# Substitutions in an antibody Fv directed at a DUF1330 protein

An arginine projecting from a helix marked the binding site on the target, a DUF1330 domain-containing protein from Pseudomonadota. Its positive charge lay beside a stretch of small and nonpolar side chains. All structures and changes in binding described here were computed, and none was measured.

Target sequence: MSVYLIARVRIHDKDTYSKYTAISARLVAEYGGEFVARGGPSFCMEGAGFDGRLVIVRFPSAEQARAWYESPEYTAARAIRQPVSEAEFMVVEGVA

Starting Fv: VH: EVQLVESGGGLVQPGGSLRLSCAASGFTLSISLMHWVRQAPGKGLEWVASIIPEVDNTSYADSVKGRFTISADTSKNTAYLQMNSLRAEDTAVYYCARLQSRGPYYWGQGTLVTVSS VL: DIQMTQSPSSLSASVGDRVTITCRASQSIINDLAWYQQKPGKAPKLLIYSASTLQSGVPSRFSGSRSGTDFTLTISSLQPEDFATYYCQQFYTTSVTFGQGTKVEIK

Modelled complex:
Amino acid sequence: MSVYLIARVRIHDKDTYSKYTAISARLVAEYGGEFVARGGPSFCMEGAGFDGRLVIVRFPSAEQARAWYESPEYTAARAIRQPVSEAEFMVVEGVA
Amino acid sequence: EVQLVESGGGLVQPGGSLRLSCAASGFTLSISLMHWVRQAPGKGLEWVASIIPEVDNTSYADSVKGRFTISADTSKNTAYLQMNSLRAEDTAVYYCARLQSRGPYYWGQGTLVTVSS
Amino acid sequence: DIQMTQSPSSLSASVGDRVTITCRASQSIINDLAWYQQKPGKAPKLLIYSASTLQSGVPSRFSGSRSGTDFTLTISSLQPEDFATYYCQQFYTTSVTFGQGTKVEIK
Repeated sequence: MSVYLIARVRIHDKDTYSKYTAISARLVAEYGGEFVARGGPSFCMEGAGFDGRLVIVRFPSAEQARAWYESPEYTAARAIRQPVSEAEFMVVEGVA
Repeated sequence: EVQLVESGGGLVQPGGSLRLSCAASGFTLSISLMHWVRQAPGKGLEWVASIIPEVDNTSYADSVKGRFTISADTSKNTAYLQMNSLRAEDTAVYYCARLQSRGPYYWGQGTLVTVSS
Repeated sequence: DIQMTQSPSSLSASVGDRVTITCRASQSIINDLAWYQQKPGKAPKLLIYSASTLQSGVPSRFSGSRSGTDFTLTISSLQPEDFATYYCQQFYTTSVTFGQGTKVEIK
């Protein structure tokens, strides 16, 4: 069952964050992930909304999403973004 | 087998320079979070610098900023620490290490740097 | 930089005692904390990573836990070979930092 990783990120240092994004697409792809949305323009239809970076990645399974997030390569890349951003990563099952 | 082998330590006068090397085998440095960590005699562990070689992402402890430079040569699978303007308080065993959230964790054996007149 | 405040700085205990060492992070680091054991003249040895995951080959008397920004290393029944200095270390950022260390002495 496919799952969707939803990331909400507020970036405080775009130059440093770009070092993370230089790596992140390759790492997502290596674990079978596919970007559905990657920081494109967004707008709020109802409620307070979110004005930061929004990313949606589809993975073939929760196991693949977890394997990616916990991989040695990703944990090194994640360390680049953590001091320069505030992030919330959640995973939701897709429609079977 | 994974190994980290430090070299380049020795005795140096204050104000002098020294270059430490960390040769890695059994894994690829390019996307690794590599560190130099030092320990003065009888003291605790102190982080010095880190690098992710693929994107040349570097970080330095305040005590060494402007004097030390971490670098890597991915073709030699080797990290370096260039130490300039050395002070007596830089005397320590310097460890090369791969330290990141989900491991695996690797430490070298350490190389002694002594800064003395 | 994220400050890691480790306590106590030293302790003495008897074989069989339960020993607790704590670290407090100056900000949230989620579970990005490791515990190390170091004996004189040796490189640090990893005990616990990701706050609570026991490293392979480490005795089950060692355990780690987290409550918010407070992290605890517990030795459930102290053994003579556990005489060492213990360090916590965060790796939430690339500017990793260590606690000050806790020297554990066996009575």

Binder residues carry the label VH or VL, and unlabelled residues belong to the target. Numbering is sequential along each chain.

At the start, the arginine, R78, formed a salt bridge with VL D32, and R26 formed another with VH E54. CDR-H2 covered K19, I23, A76 and I80, CDR-H3 ran from E70 to R78, and CDR-L3 met A79, Q82 and P83.

## 1. VH positions 52, 55, 56 and 100

The first variant changed VH from I to L at position 52, V to W at 55, D to W at 56 and Q to V at 100. VH I52 had contacted A76 and I80, VH V55 had covered K19 and I23, and VH D56 had grazed K19. VH Q100 had hydrogen-bonded to T75 and the P72 backbone.

Predicted binding was greatly reduced, and the starting design remained the parent sequence. No reliable complex emerged, although two adjacent tryptophans may have crowded the interface.

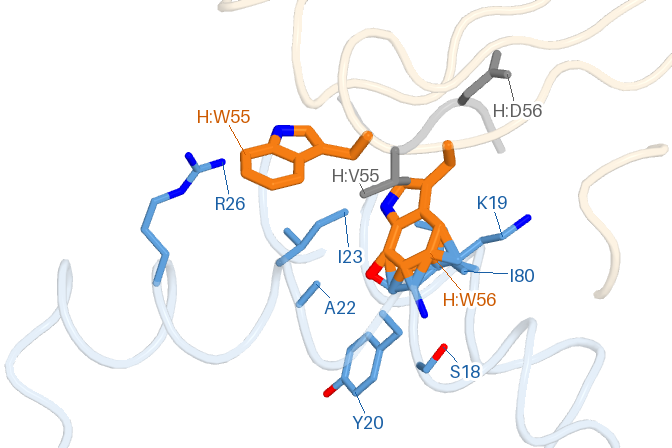
VH V to W at position 55 and D to W at 56 near K19, I23 and R26, with old side chains gray, new ones orange and target residues blue. Each close-up shows one of several predicted models, with close polar atoms joined by dashes; the text counts only contacts that most of the models share.

## 2. VH positions 52, 56 and 57; VL position 94

VH received I to V at position 52, D to S at 56 and N to D at 57, and VL received T to V at 94. The original residues had touched, respectively, A76 and I80; K19, marginally; K19 and I80; and A79.

The variant was predicted to bind more weakly and was discarded. Its placement was too uncertain for contacts to explain why.

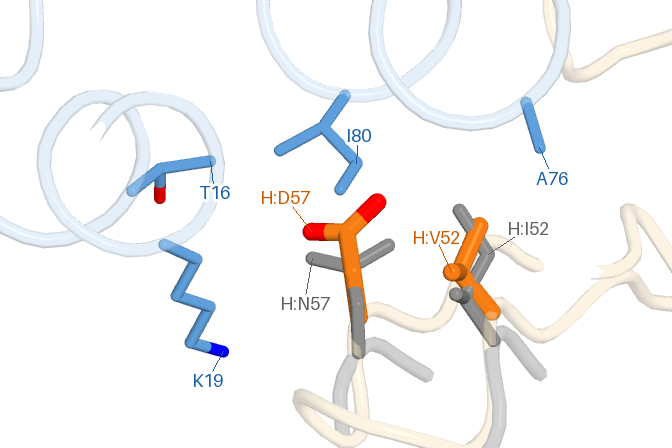
VH N to D at position 57 and I to V at 52, with T16, K19, A76 and I80.

## 3. VH position 103

A single substitution, G to P at VH position 103, replaced a glycine that had only brushed P72.

Predicted binding was greatly improved, and this variant became the parent sequence. The proline made no persistent target contact, while VH Q100 gained contact with A76 and VH R102 lost contact with T75. Because proline restricts the backbone, it may have helped by shaping CDR-H3.

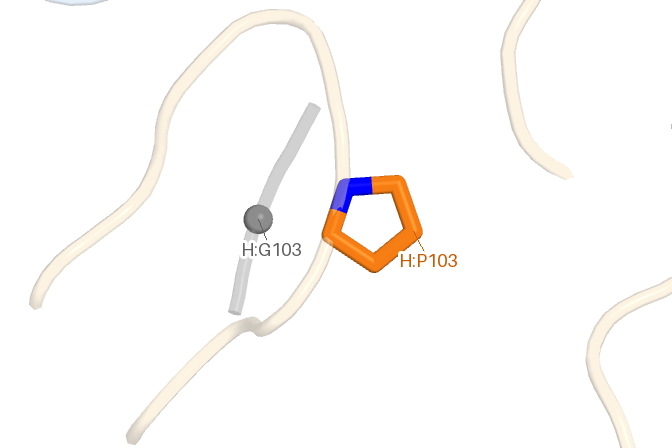
VH G to P at position 103, with no target residue near enough to draw.

## 4. VH positions 54, 98 and 102

The VH substitutions were E to T at position 54, R to K at 98 and R to N at 102. VH E54 and VH R102 had formed salt bridges with R26 and E70, respectively, and VH R98 had skimmed P72.

The combination was predicted to be strongly deleterious and was dropped. It could not be placed dependably, but removing both charge pairs was a plausible cause.

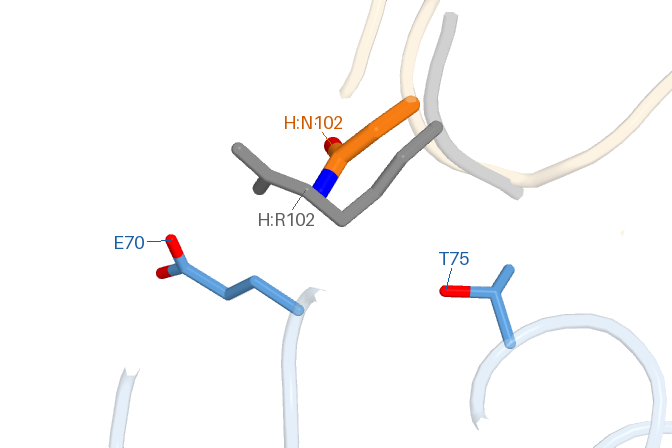
VH R to N at position 102, overlaid on the earlier design's pose beside E70 and T75.

## 5. VL position 32

D to E at VL position 32 lengthened the acidic side chain paired with R78.

Predicted binding was essentially unchanged, so the parent sequence kept aspartate. Glutamate preserved the salt bridge, and VL Y92 gained a backbone hydrogen bond to Q82. The flexible arginine apparently accommodated either length.

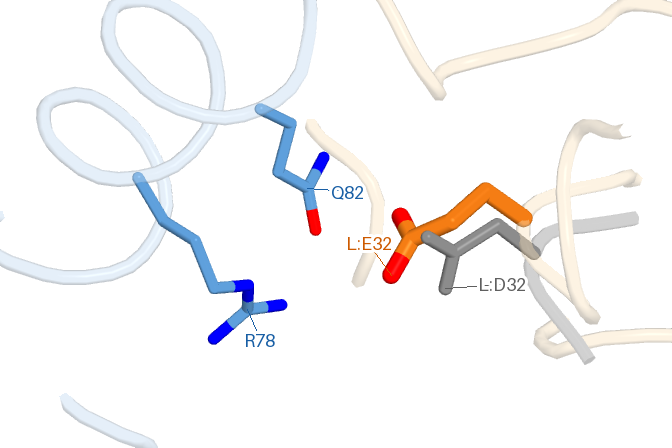
VL D to E at position 32, with R78 and Q82.

## 6. VH positions 57 and 104; VL position 91

This variant combined N to F at VH position 57, P to S at VH 104 and F to Y at VL 91. VH N57 had rested against K19, while the other two had lacked consistent contacts.

It was predicted to bind more tightly and became the parent sequence. VH F57 met I80, VH S104 met P72 and VL Y91 met T75. Elsewhere, VH L33 reached A76, and backbone hydrogen bonds linked VH V55 to K19 and VL Y92 to Q82. VH I31 lost E73, and VH Q100 lost its bond to P72. Broader packing probably outweighed these losses, though no substitution could be credited alone.

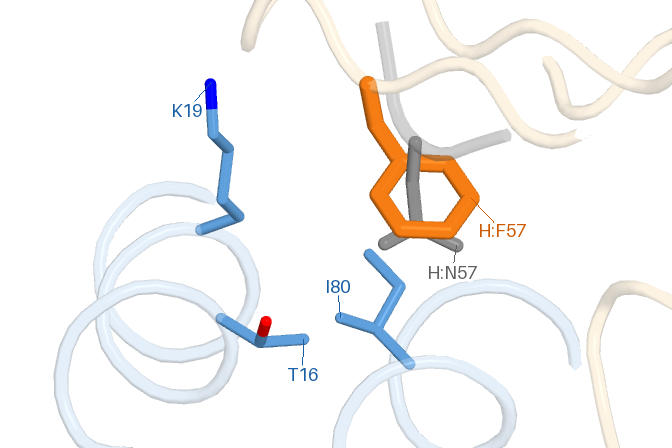
VH N to F at position 57, with T16, K19 and I80.

## 7. VH positions 33, 102 and 103; VL position 30

VH changed from L to A at position 33, R to K at 102 and P to G at 103, alongside I to L at VL 30. VH L33 had contacted A76, VH R102 by now only grazed P72, and VH P103 had no regular partner. VL I30 had lightly touched Y69, R78 and Q82.

Predicted binding was improved, and all four substitutions were carried forward. VH K102 formed a salt bridge with E70, VH F57 extended to T16, and VH I52 gained A76, which VH A33 scarcely reached. VL L30 stayed peripheral, VH G103 lacked stable contacts, and VL T94 lost a contact with I80. The restored charge pair may have contributed, and proline was evidently dispensable in this combination.

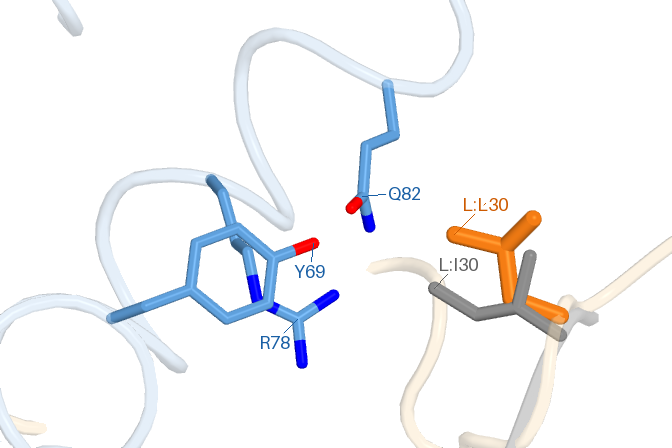
VL I to L at position 30, with Y69, R78 and Q82.

## 8. VL position 92

Y to L at VL position 92 replaced a tyrosine that had lain against Q82 and made a backbone hydrogen bond to it.

Predicted binding was reduced, so tyrosine stayed. Leucine still contacted Q82, but the hydrogen bond disappeared, suggesting that the ring helped position the backbone.

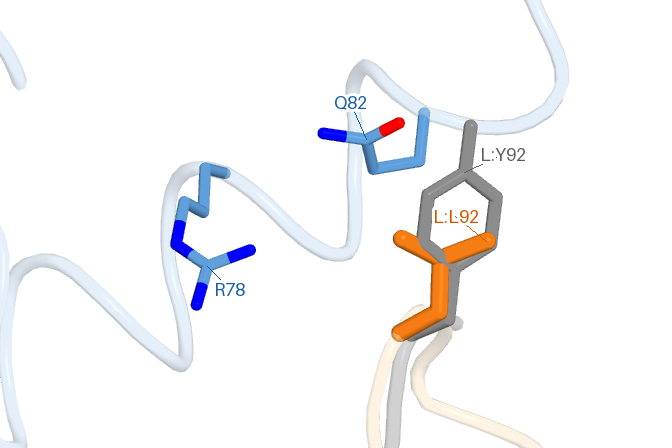
VL Y to L at position 92, with R78 and Q82.

## 9. VH position 100; VL positions 30, 92 and 94

Q to I at VH position 100 accompanied three VL substitutions: L to R at 30, Y to N at 92 and T to F at 94. VH Q100 had brushed P72, and VL L30 had skirted Y69, R78 and Q82. VL Y92 had held Q82, and VL T94 had contacted A79.

The variant was far inferior by the computed score and was set aside. VH I100 stayed marginal, VL R30 found no lasting partner, and VL N92 and VL F94 hardly reached Q82 and A79. VL Y91 also lost T75, pointing to a general loosening of CDR-L3.

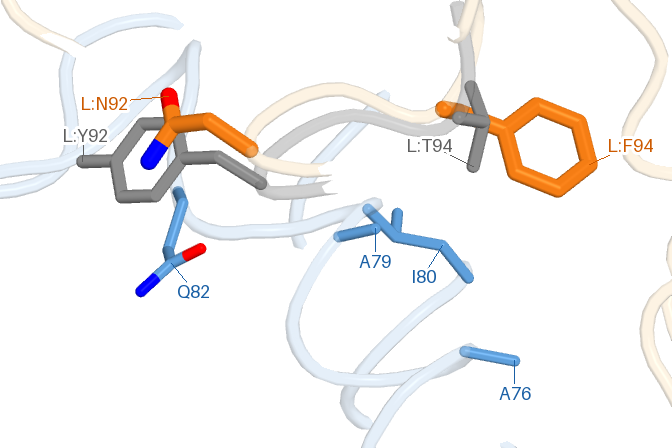
VL Y to N at position 92 and T to F at 94, with A76, A79, I80 and Q82.

## 10. VH positions 99 and 101; VL position 91

The substitutions were L to E at VH position 99, S to Q at VH 101 and Y to F at VL 91. VH L99 had covered P72 and T75, VH S101 had grazed P72, and VL Y91 had contacted T75.

Predicted binding was sharply reduced, and the parent sequence stood. VH E99 shifted to A76, while the other two positions kept their contacts. CDR-H2 rearranged around K19 and I23 and lost T16, and VL Y92 exchanged its backbone bond to Q82 for another hydrogen bond. Placing a charge on a largely nonpolar patch was a likely cost.

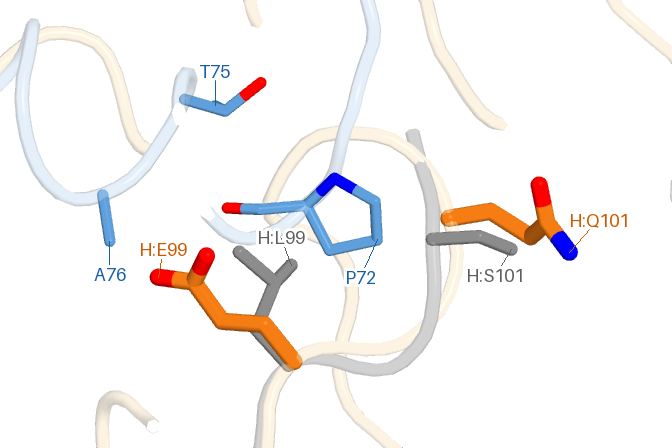
VH L to E at position 99 and S to Q at 101, with P72, T75 and A76.

## 11. VH positions 57, 99 and 101

VH changed from F to L at position 57, L to A at 99 and S to L at 101. The phenylalanine had spanned T16, K19 and I80, the leucine had covered P72 and T75, and the serine had skimmed P72.

This variant was predicted to bind more weakly and was not retained. VH L57 kept K19 and I80 but missed T16, and VH A99 only grazed P72. New packing between VH L101 and P72 apparently did not compensate for the two smaller side chains.

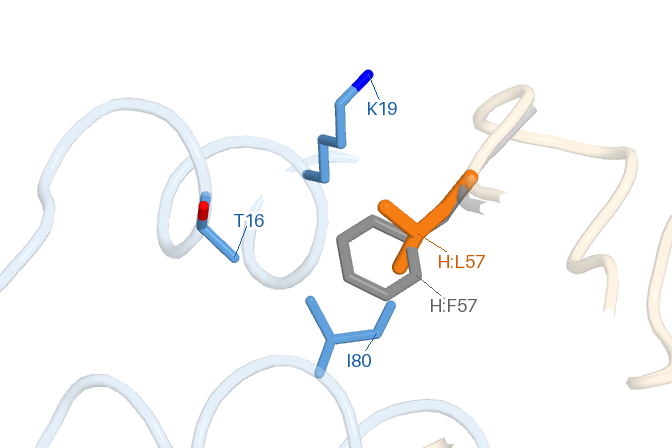
VH F to L at position 57, with T16, K19 and I80.

## 12. VH positions 31, 55 and 99

This variant carried I to V at VH position 31, V to I at VH 55 and L to W at VH 99. VH I31 had contacted E73, VH V55 had made a backbone hydrogen bond to K19, and VH L99 had covered P72 and T75.

The set was predicted to be strongly deleterious and was discarded. VH V31 merely brushed R26, VH I55 contacted K19 and I23 without the hydrogen bond, and VH F57 lost T16. VH W99 made no stable contact, perhaps because tryptophan was too bulky for the space leucine had filled.

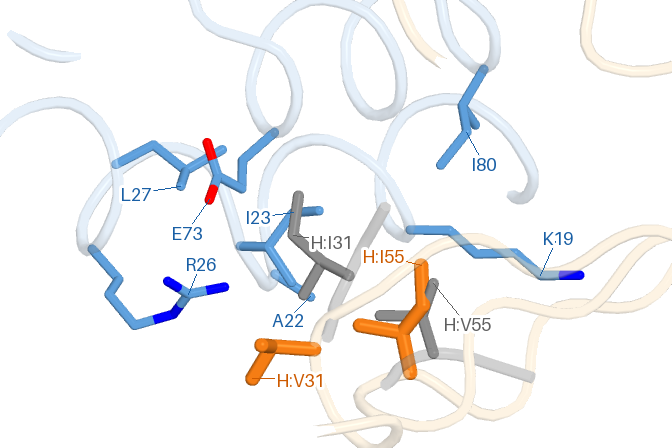
VH V to I at position 55 and I to V at 31, with K19, I23, R26 and E73.

## 13. VH position 52; VL positions 30 and 94

I to V at VH position 52 was combined with L to G at VL 30 and T to D at VL 94. VH I52 had bridged A76 and I80, VL L30 had brushed Y69, R78 and Q82, and VL T94 had met A79.

The variant was predicted to bind much more weakly, leaving the parent sequence in place. VH V52 retained only I80, VL G30 lost contact, and VL D94 scarcely reached A79. VL Y91 lost T75, and VL Y92 lost its backbone bond. Reduced nonpolar surface and a charge beside A79 may both have contributed.

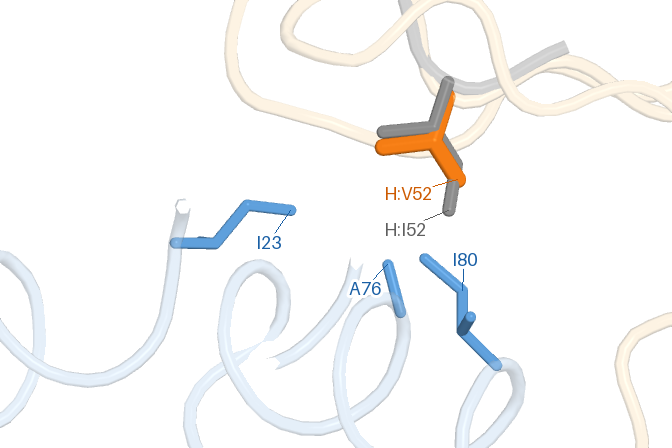
VH I to V at position 52, with I23, A76 and I80.

## 14. VH positions 31, 54 and 102

VH received I to N at position 31, E to L at 54 and K to N at 102. VH I31 had contacted E73, VH E54 had touched I23 and paired with R26, and VH K102 had paired with E70.

Predicted binding was reduced, and the variant was dropped. VH N31 only grazed R26 and E73, VH L54 skimmed I23 and R26, and VH N102 moved to P72. The two lost salt bridges probably outweighed a contact gained between VH V55 and I23.

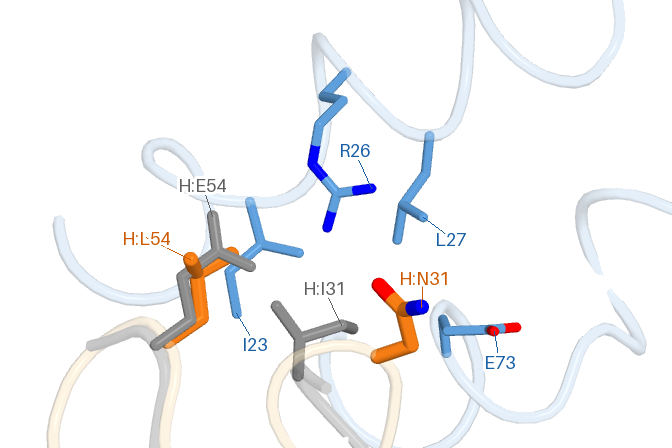
VH I to N at position 31 and E to L at 54, with I23, R26, L27 and E73.

## 15. VH positions 32 and 57; VL positions 32 and 94

VH changed from S to D at position 32 and F to L at 57, and VL from D to L at 32 and T to L at 94. VH S32 had lacked a regular partner, VH F57 had spanned T16, K19 and I80, VL D32 had paired with R78, and VL T94 had met A79.

Predicted binding was greatly reduced, and the parent sequence was kept. The modelled complex was too uncertain to interpret, although depriving R78 of its acidic partner may have mattered.

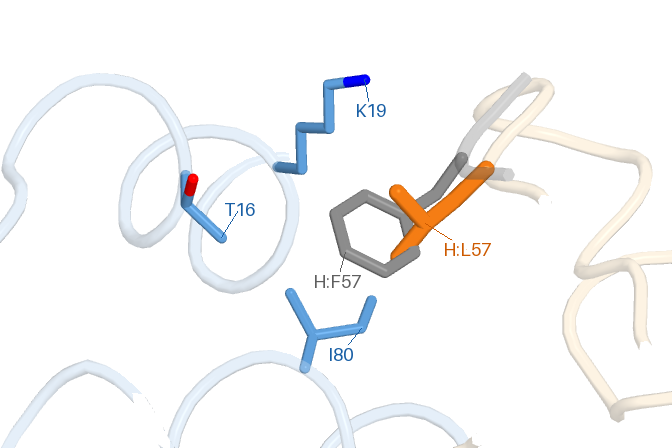
VH F to L at position 57, beside T16, K19 and I80.

## The final design and what the predictions favored

Variant 7 was the best overall, with a confidently modelled interface and predicted binding far above that of the start. It carried VH A33, VH F57, VH K102, VH S104, VL L30 and VL Y91, while VH position 103 had returned to glycine.

Final Fv: VH: EVQLVESGGGLVQPGGSLRLSCAASGFTLSISAMHWVRQAPGKGLEWVASIIPEVDFTSYADSVKGRFTISADTSKNTAYLQMNSLRAEDTAVYYCARLQSKGSYYWGQGTLVTVSS VL: DIQMTQSPSSLSASVGDRVTITCRASQSILNDLAWYQQKPGKAPKLLIYSASTLQSGVPSRFSGSRSGTDFTLTISSLQPEDFATYYCQQYYTTSVTFGQGTKVEIK

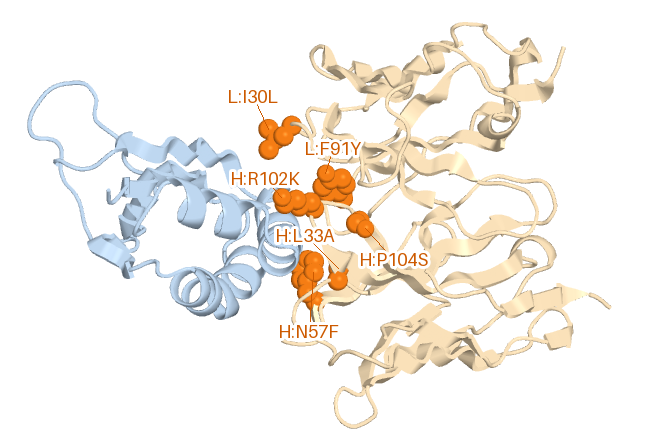
The final complex, with the target pale blue, the binder pale orange and side chains that differ from the start as orange spheres.

The predictions favored complementary charges around a nonpolar core: an acid at VH 54 for R26, a base at VH 102 for E70, and aspartate or glutamate at VL 32 for R78. For packing, they favored isoleucine at VH 52 over A76 and I80, phenylalanine at VH 57 across T16, K19 and I80, and leucine at VH 99 over P72 and T75. In CDR-L3, they favored tyrosines at VL 91 and VL 92 against T75 and Q82, and a small, neutral threonine at VL 94 against A79.

Most of these preferences were inferred from combined substitutions, and among them only VL 32 and VL 92 were tested alone. Within that limit, the predictions argued against removing salt bridges, crowding CDR-H2 with tryptophans, replacing the ring at VL 92, or putting a charged, tiny or very bulky side chain at VH 99.